# Side-chain replacements in a helical minibinder against KhpA

The starting design is a 70-residue minibinder with three helices, sitting against a mostly helical face of the RNA-binding protein KhpA from Chloroflexota.

Target sequence: MKDLIEYIARSLVDQVDKVEVTQQKGPGGKIKFELRVAREDMGRVIGKGGKVANAMRVLLRVAAARDEKQATLDVIEPK

Starting binder sequence: SLEEFREKITAIFKGIGEAAKNLVKQGELELVEEFVESARFAAKQLDPEYRDAFREALEAAERKIEEALQ

This is the structural model for those sequences.
Amino acid sequence: MKDLIEYIARSLVDQVDKVEVTQQKGPGGKIKFELRVAREDMGRVIGKGGKVANAMRVLLRVAAARDEKQATLDVIEPK
Amino acid sequence: SLEEFREKITAIFKGIGEAAKNLVKQGELELVEEFVESARFAAKQLDPEYRDAFREALEAAERKIEEALQ
């Protein structure tokens, strides 16, 4: 699951070395993934109307459901 | 690298395609349908060299999903 998000994000961004995916425990034992990218790449991973981020969320949900798990994705704004 | 991407995405989508019938039996038909739509959209966003590898993996999974939905 982490690899899915990581490799898709790497294929979308200019600064590949800034892509970071971390895994956290979410509500109710669900898995929460956080995606961090360079500030200038935020638009690429979010996309118009959030459609890119939402597509990644759906892909992640399917991969997790295969293993009878639930997962979510947050794209984290850099400071 | 492209080689790492191809290997990883192929393995992931192969697993999803093989699991499609079980996902449908578990009541996840809508999720399986959303997967195809979302994967096709995501493919369009990728740089060209990654897009081909992604599409190849997706097409194989789509065939398995189509069989599961019959």
């Amino acid at each position: 699951m982490k690899d899915l998000i990581e490799y898709i994000a790497r294929s979308l961004v200019d600064q590949v070395d800034k892509v970071e995916v971390t895994q956290q425990k979410g509500p109710g034992g669900k898995i929460k993934f956080e995606l961090r990218v360079a500030r200038e790449d935020m638009g690429r991973v979010i996309g118009k109307g959030g459609k890119v981020a939402n597509a990644m969320r759906v892909l992640l949900r399917v991969a997790a459901a295969r293993d009878e798990k639930q997962a979510t994705l947050d794209v984290i704004e850099p400071k | 690298s492209l080689e790492e991407f191809r290997e990883k995405i192929t393995a992931i989508f192969k697993g999803i395609g093989e699991a499609a019938k079980n996902l449908v039996k578990q009541g996840e038909l809508e999720l399986v349908e959303e997967f195809v739509e979302s994967a096709r959209f995501a493919a369009k966003q990728l740089d060209p060299e990654y897009r081909d590898a992604f599409r190849e993996a997706l097409e194989a999974a789509e065939r398995k999903i189509e069989e599961a939905l019959q």

Binder helix 1 runs from target D3, L4 and Y7 across to V62, A65 and R66. Helix 2 lies along the target stretch from K51 to V62, while the following loop and helix 3 meet target I8, S11 and L12. None of these binders has been made or assayed; all structures and binding effects are predictions. Each variant is built from and compared with the current lead, initially the starting design.

## F41->L

Binder F41, in helix 2, rests against target K51 and V52. Compared with the current lead, the binder carrying F41->L shows a large predicted loss of affinity. It has no reliable modelled pose, so its contacts are unknown. Leucine may be unable to cover the surface that the flat ring does.

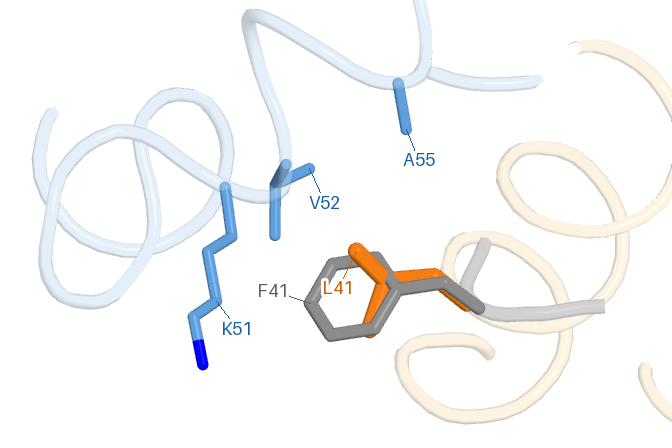
F41->L beside target K51, V52 and A55, with the old side chain gray, the new one orange and target residues blue. The close-ups each come from a single predicted structure, whose polar contacts are dashed; some don't hold up in repeat predictions, and the text doesn't count them.

## F54->V

Binder F54 reaches from helix 3 to target I8. The F54->V variant's affinity is estimated to be far lower than that of the current lead. No dependable complex emerges. The much shorter valine probably leaves a gap, either against the target or between the binder's own helices.

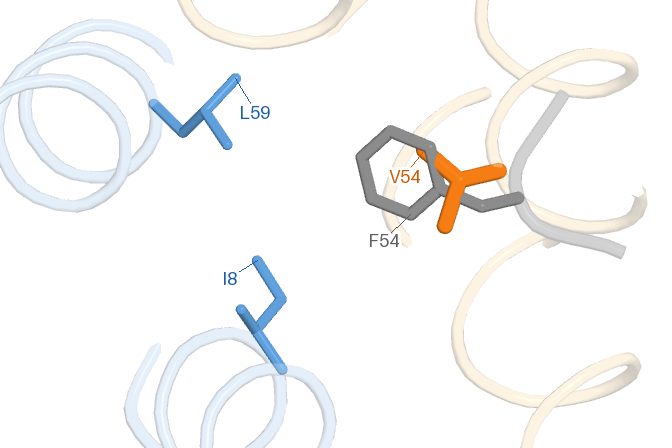
F54->V with target I8 and L59.

## Q45->R

At the end of helix 2, binder Q45 touches target V52. Against the target, the Q45->R form is predicted to perform worse than the current lead. Its placement is uncertain, but a longer, charged side chain may be a poor partner for valine.

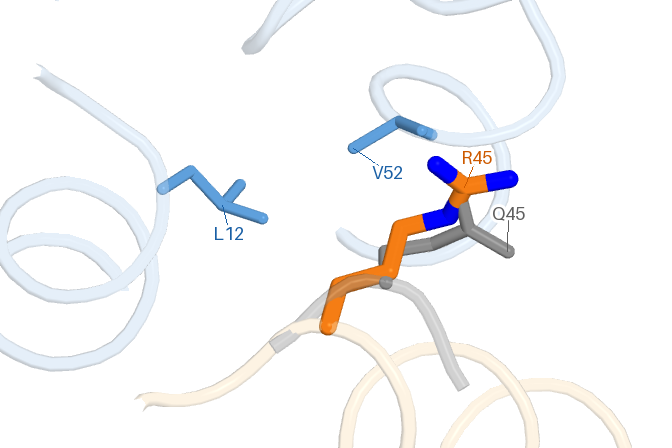
Q45->R near target L12 and V52.

## L31->K

Binder L31, early in helix 2, lies against target R61 and V62. Relative to the current lead, L31->K brings a steep drop in computed affinity. The binder cannot be placed with confidence. Lysine plausibly gives up hydrophobic packing while putting a positive charge next to the target's arginine.

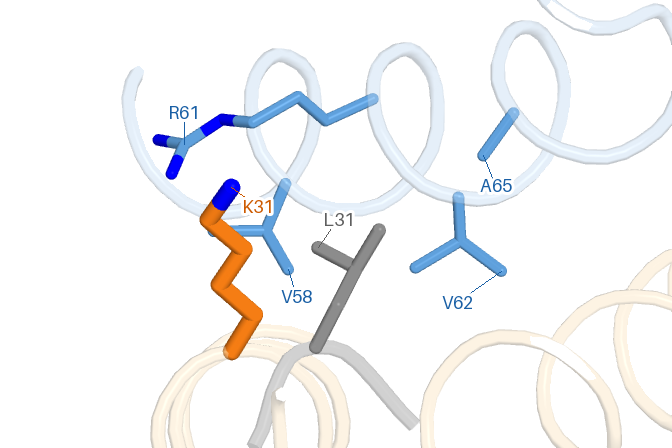
L31->K with target V58, R61, V62 and A65.

## F35->Y

Binder F35, in helix 2, presses against target L59 and V62. With F35->Y, affinity is estimated to be far below the current lead's. There is no trustworthy pose to inspect. Tyrosine adds only a hydroxyl, which suggests that this hydrophobic spot has no room or hydrogen-bond partner for a polar group.

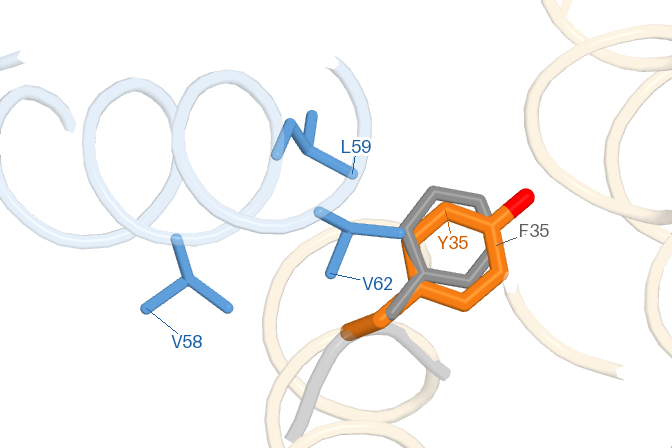
F35->Y beside target V58, L59 and V62.

## K8->Y

In helix 1, binder K8 forms a salt bridge with target D3 and lies along target Y7. The K8->Y form is expected to bind much less well than the current lead. Its binding geometry is unresolved. Tyrosine cannot supply the charge for that bridge, and its rigid ring may fit badly where a flexible chain lay.

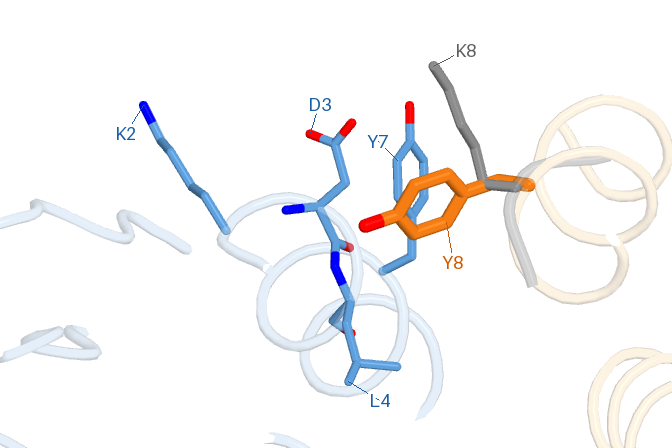
K8->Y laid onto the earlier design's pose, near target D3, L4 and Y7.

## S38->N

Binder S38, midway along helix 2, sits against target A55 and V58. Next to the current lead, the binder carrying S38->N loses predicted affinity. It settles into no convincing pose. The helices probably approach too closely here to accommodate asparagine's larger amide.

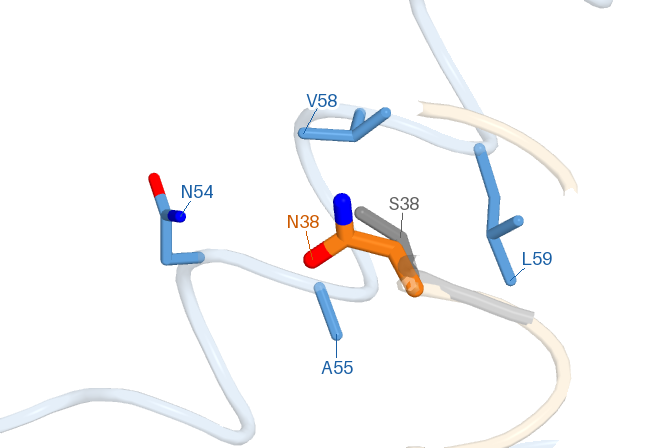
S38->N with target N54, A55, V58 and L59.

## L23->Q

Binder L23, late in helix 1, contacts target A65. The L23->Q variant's estimated affinity is lower than the current lead's. Glutamine only grazes that alanine, although binder E34 picks up a contact with target V58. The likely cost is the loss of hydrophobic cover at this edge of the interface.

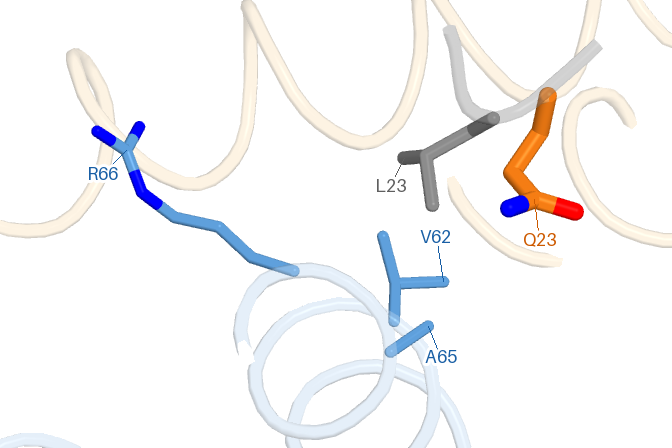
L23->Q near target V62, A65 and R66.

## F35->D

This replacement puts a short acid in place of the binder ring that meets target L59 and V62. The F35->D form is predicted to perform far worse than the current lead. No reliable arrangement is found. Burying a carboxylate is costly, and together with the tyrosine result this points to a need for a fully nonpolar side chain.

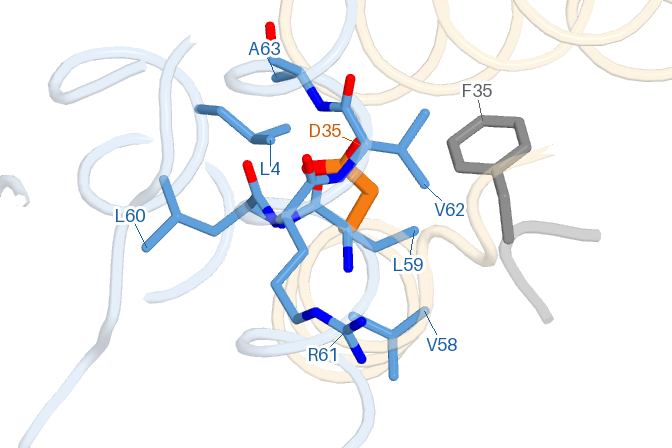
F35->D overlaid on the earlier design's pose, among target residues including L4, L59 and V62.

## S38->F

Here the binder's small serine facing target A55 and V58 becomes an aromatic residue. Compared with the current lead, S38->F produces a large loss of modelled affinity. The pose is again uncertain. Phenylalanine is bigger than asparagine and costs more, so crowding seems a better explanation than polarity.

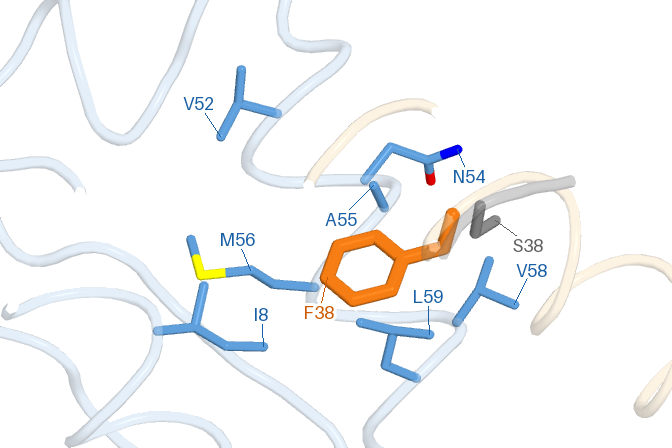
S38->F laid onto the earlier design's pose, with target residues including A55, M56, V58 and L59.

## F41->E

The binder ring lying on target K51 and V52 now becomes glutamate. The F41->E variant's affinity is estimated to be lower than that of the current lead. It lacks a well-defined pose. Attraction to target K51 might explain why the penalty is milder than with leucine, but neither residue appears to substitute for the ring.

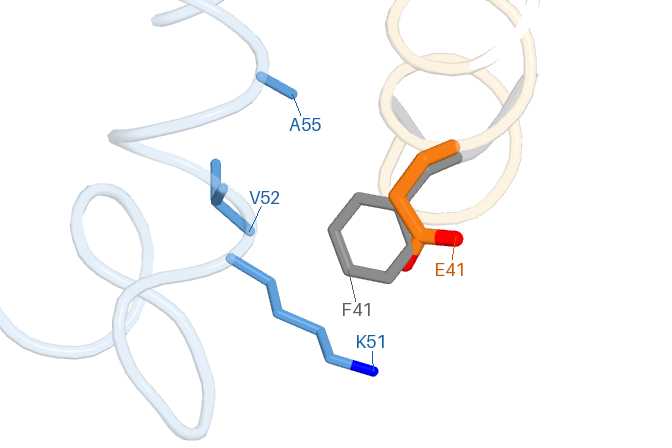
F41->E beside target K51, V52 and A55.

## L46->K

Binder L46, in the loop after helix 2, nestles against target L12. Against the target, the L46->K form is computed to fare far worse than the current lead. Its contacts cannot be assigned reliably. A charged amine presumably suits this leucine-to-leucine contact poorly.

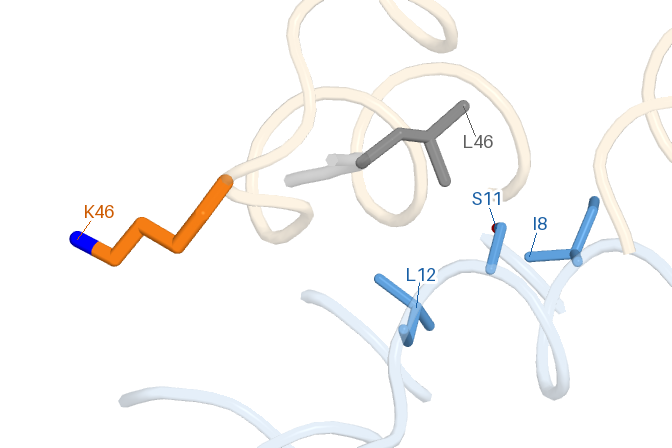
L46->K overlaid on the earlier design's pose, with target I8, S11 and L12.

## D47->K

In the same loop, binder D47 only brushes target S11. In comparison to the current lead, the binder carrying D47->K shows a large predicted gain in affinity and becomes the new lead.

K47 hydrogen-bonds to the backbone of target R10 and V13, rests on target S11 and makes a backbone-to-backbone hydrogen bond with that serine. The target's first helix ends here. Exposed carbonyls make a helix's C-terminal end partially negative, which would explain a preference for lysine over aspartate.

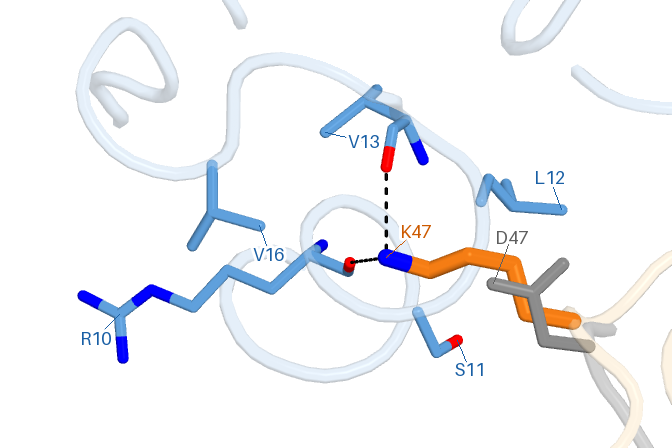
D47->K with target R10, S11, L12, V13 and V16.

## K47->E

Glutamate replaces the binder lysine that engages target R10, S11 and V13. The K47->E variant's affinity is estimated to be far lower than the current lead's, so lysine stays. E47 hardly reaches target S11. Binder F5 also loses its contact with that serine, and binder E34 its salt bridge to target R61. With both acids faring poorly, charge and hydrogen-bond donation probably matter more than length.

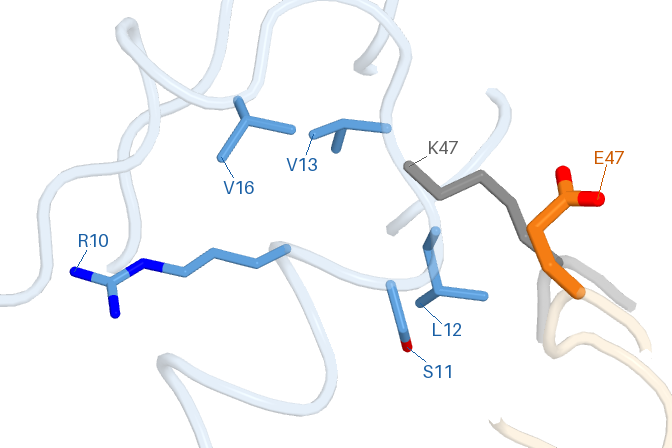
K47->E near target R10, S11, L12, V13 and V16.

## L46->I

The binder's loop leucine, which touches target L12, is exchanged for its beta-branched isomer. The L46->I form is predicted to perform better than the current lead and is carried forward alongside K47.

I46 contacts both target S11 and L12. Binder E4 gains a hydrogen bond to target Y7 and a salt bridge to target R10, and binder I16 reaches target L4, while the bridge from binder K8 to target D3 is lost. Unlike lysine, isoleucine keeps the site nonpolar, and its shape may seat the binder a little differently.

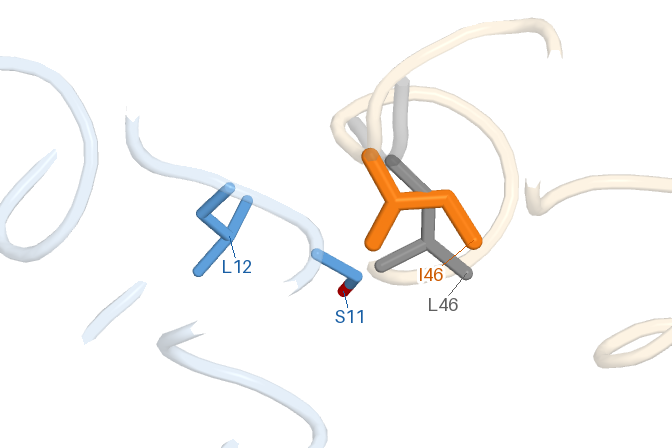
L46->I beside target S11 and L12.

## A42->L

Binder A42, in helix 2, makes no consistent contact with the target. Relative to the current lead, the binder carrying A42->L gains computed affinity, and L42 joins I46 and K47 in the lead.

The leucine packs against target I8, A55, M56 and L59, apparently filling a hydrophobic hollow that alanine cannot reach. Binder K8 regains its bridge to target D3. Meanwhile binder I16 loses touch with target A63, and binder K47 gives up its hydrogen bond to the target R10 backbone.

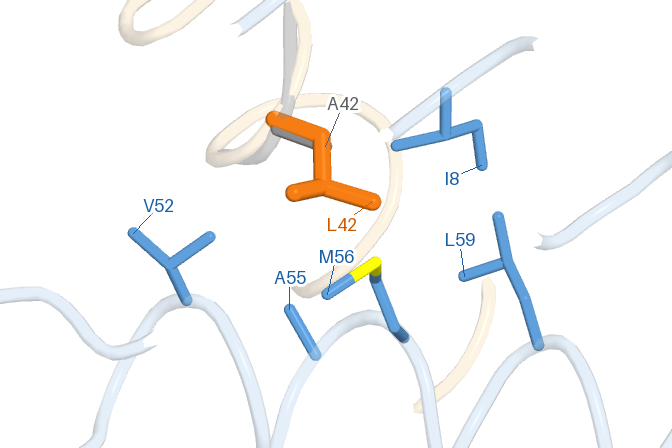
A42->L with target I8, V52, A55, M56 and L59.

## F13->V

Binder F13, in helix 1, makes only glancing contact with target L59. Affinity with F13->V is estimated to be lower than that of the current lead. Valine has no lasting target contact. Binder K47 recovers its bond to the target R10 backbone, but binder E4 and K8 lose their salt bridges to target R10 and D3. The ring may work indirectly, holding helix 1 in position.

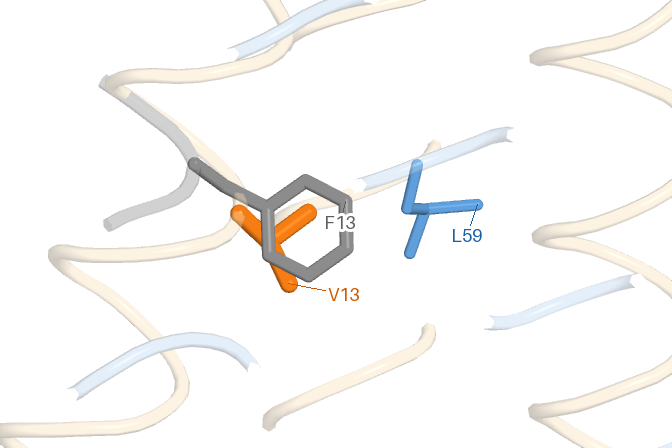
F13->V near target L59.

## K21->V

Binder K21, also in helix 1, has no stable contact with the target. The K21->V form is predicted to perform on a par with the current lead and is not kept. Valine likewise stays off the interface, which probably explains the tolerance. A salt bridge appears between binder K47 and target D14 without evident benefit.

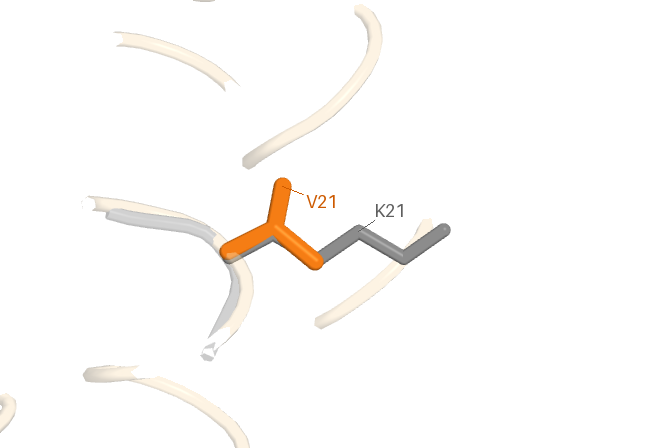
K21->V, with no target residue close enough to be drawn.

## A43->L

Binder A43, in helix 2, does not steadily touch the target. Compared with the current lead, the binder carrying A43->L shows essentially no change in predicted affinity, so alanine stays. L43 finds no regular partner either, presumably because the helix turns it away from the hollow its neighbour fills. Binder K47 trades its packing on target S11 and its hydrogen bond to target V13 for packing on target V13 and D14 and a salt bridge to the latter.

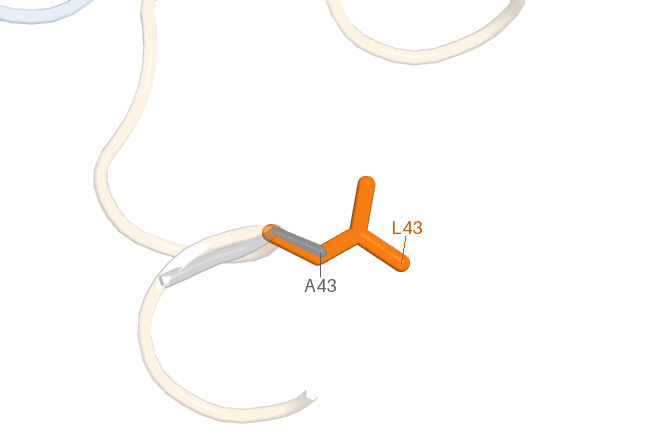
A43->L, with no target residue near enough to appear.

## The resulting design and what KhpA wants from a binder

The best design overall carries A42->L/L46->I/D47->K. It is predicted to bind far better than the starting design, and its interface is modelled with confidence.

Final binder sequence: SLEEFREKITAIFKGIGEAAKNLVKQGELELVEEFVESARFLAKQIKPEYRDAFREALEAAERKIEEALQ

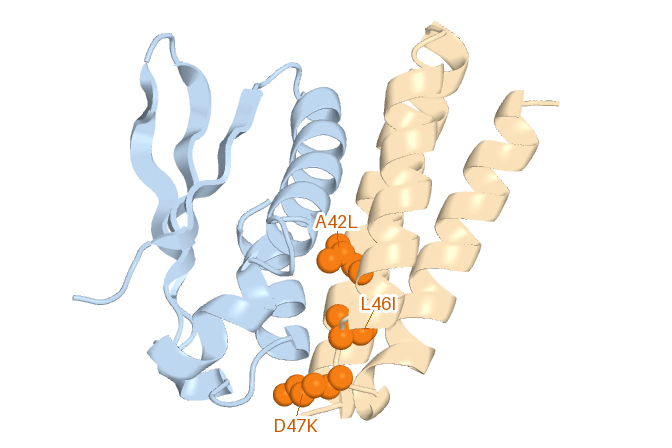
The whole final complex, with the target pale blue, the binder pale orange and side chains that differ from the start as orange spheres.

The predictions favor a nonpolar face on binder helix 2, with each side chain sized to its site. Binder L31 and F35 cover target V62, with F35 also on target L59. Binder F41 lays a ring on target K51 and V52, and binder L42 reaches between target I8, A55, M56 and L59. Among these, binder position 38 does best as a small serine.

In the binder loop, the preference is for isoleucine at 46, against target S11 and L12, and for lysine at 47, offering a positive hydrogen-bond donor to the end of the target helix. Around the edges, binder E4, K8 and E34 pair with target R10, D3 and R61 respectively, although only K8 was probed directly.

The predictions disfavor polar or charged replacements at binder positions 23, 31, 35 and 46, extra bulk at 38, tyrosine at 8, arginine at 45 and an acid at 47. They also favor keeping the rings of binder F13, F41 and F54. F13 and F54 have little direct role in the final interface, so they may matter mainly by supporting the helices that present it.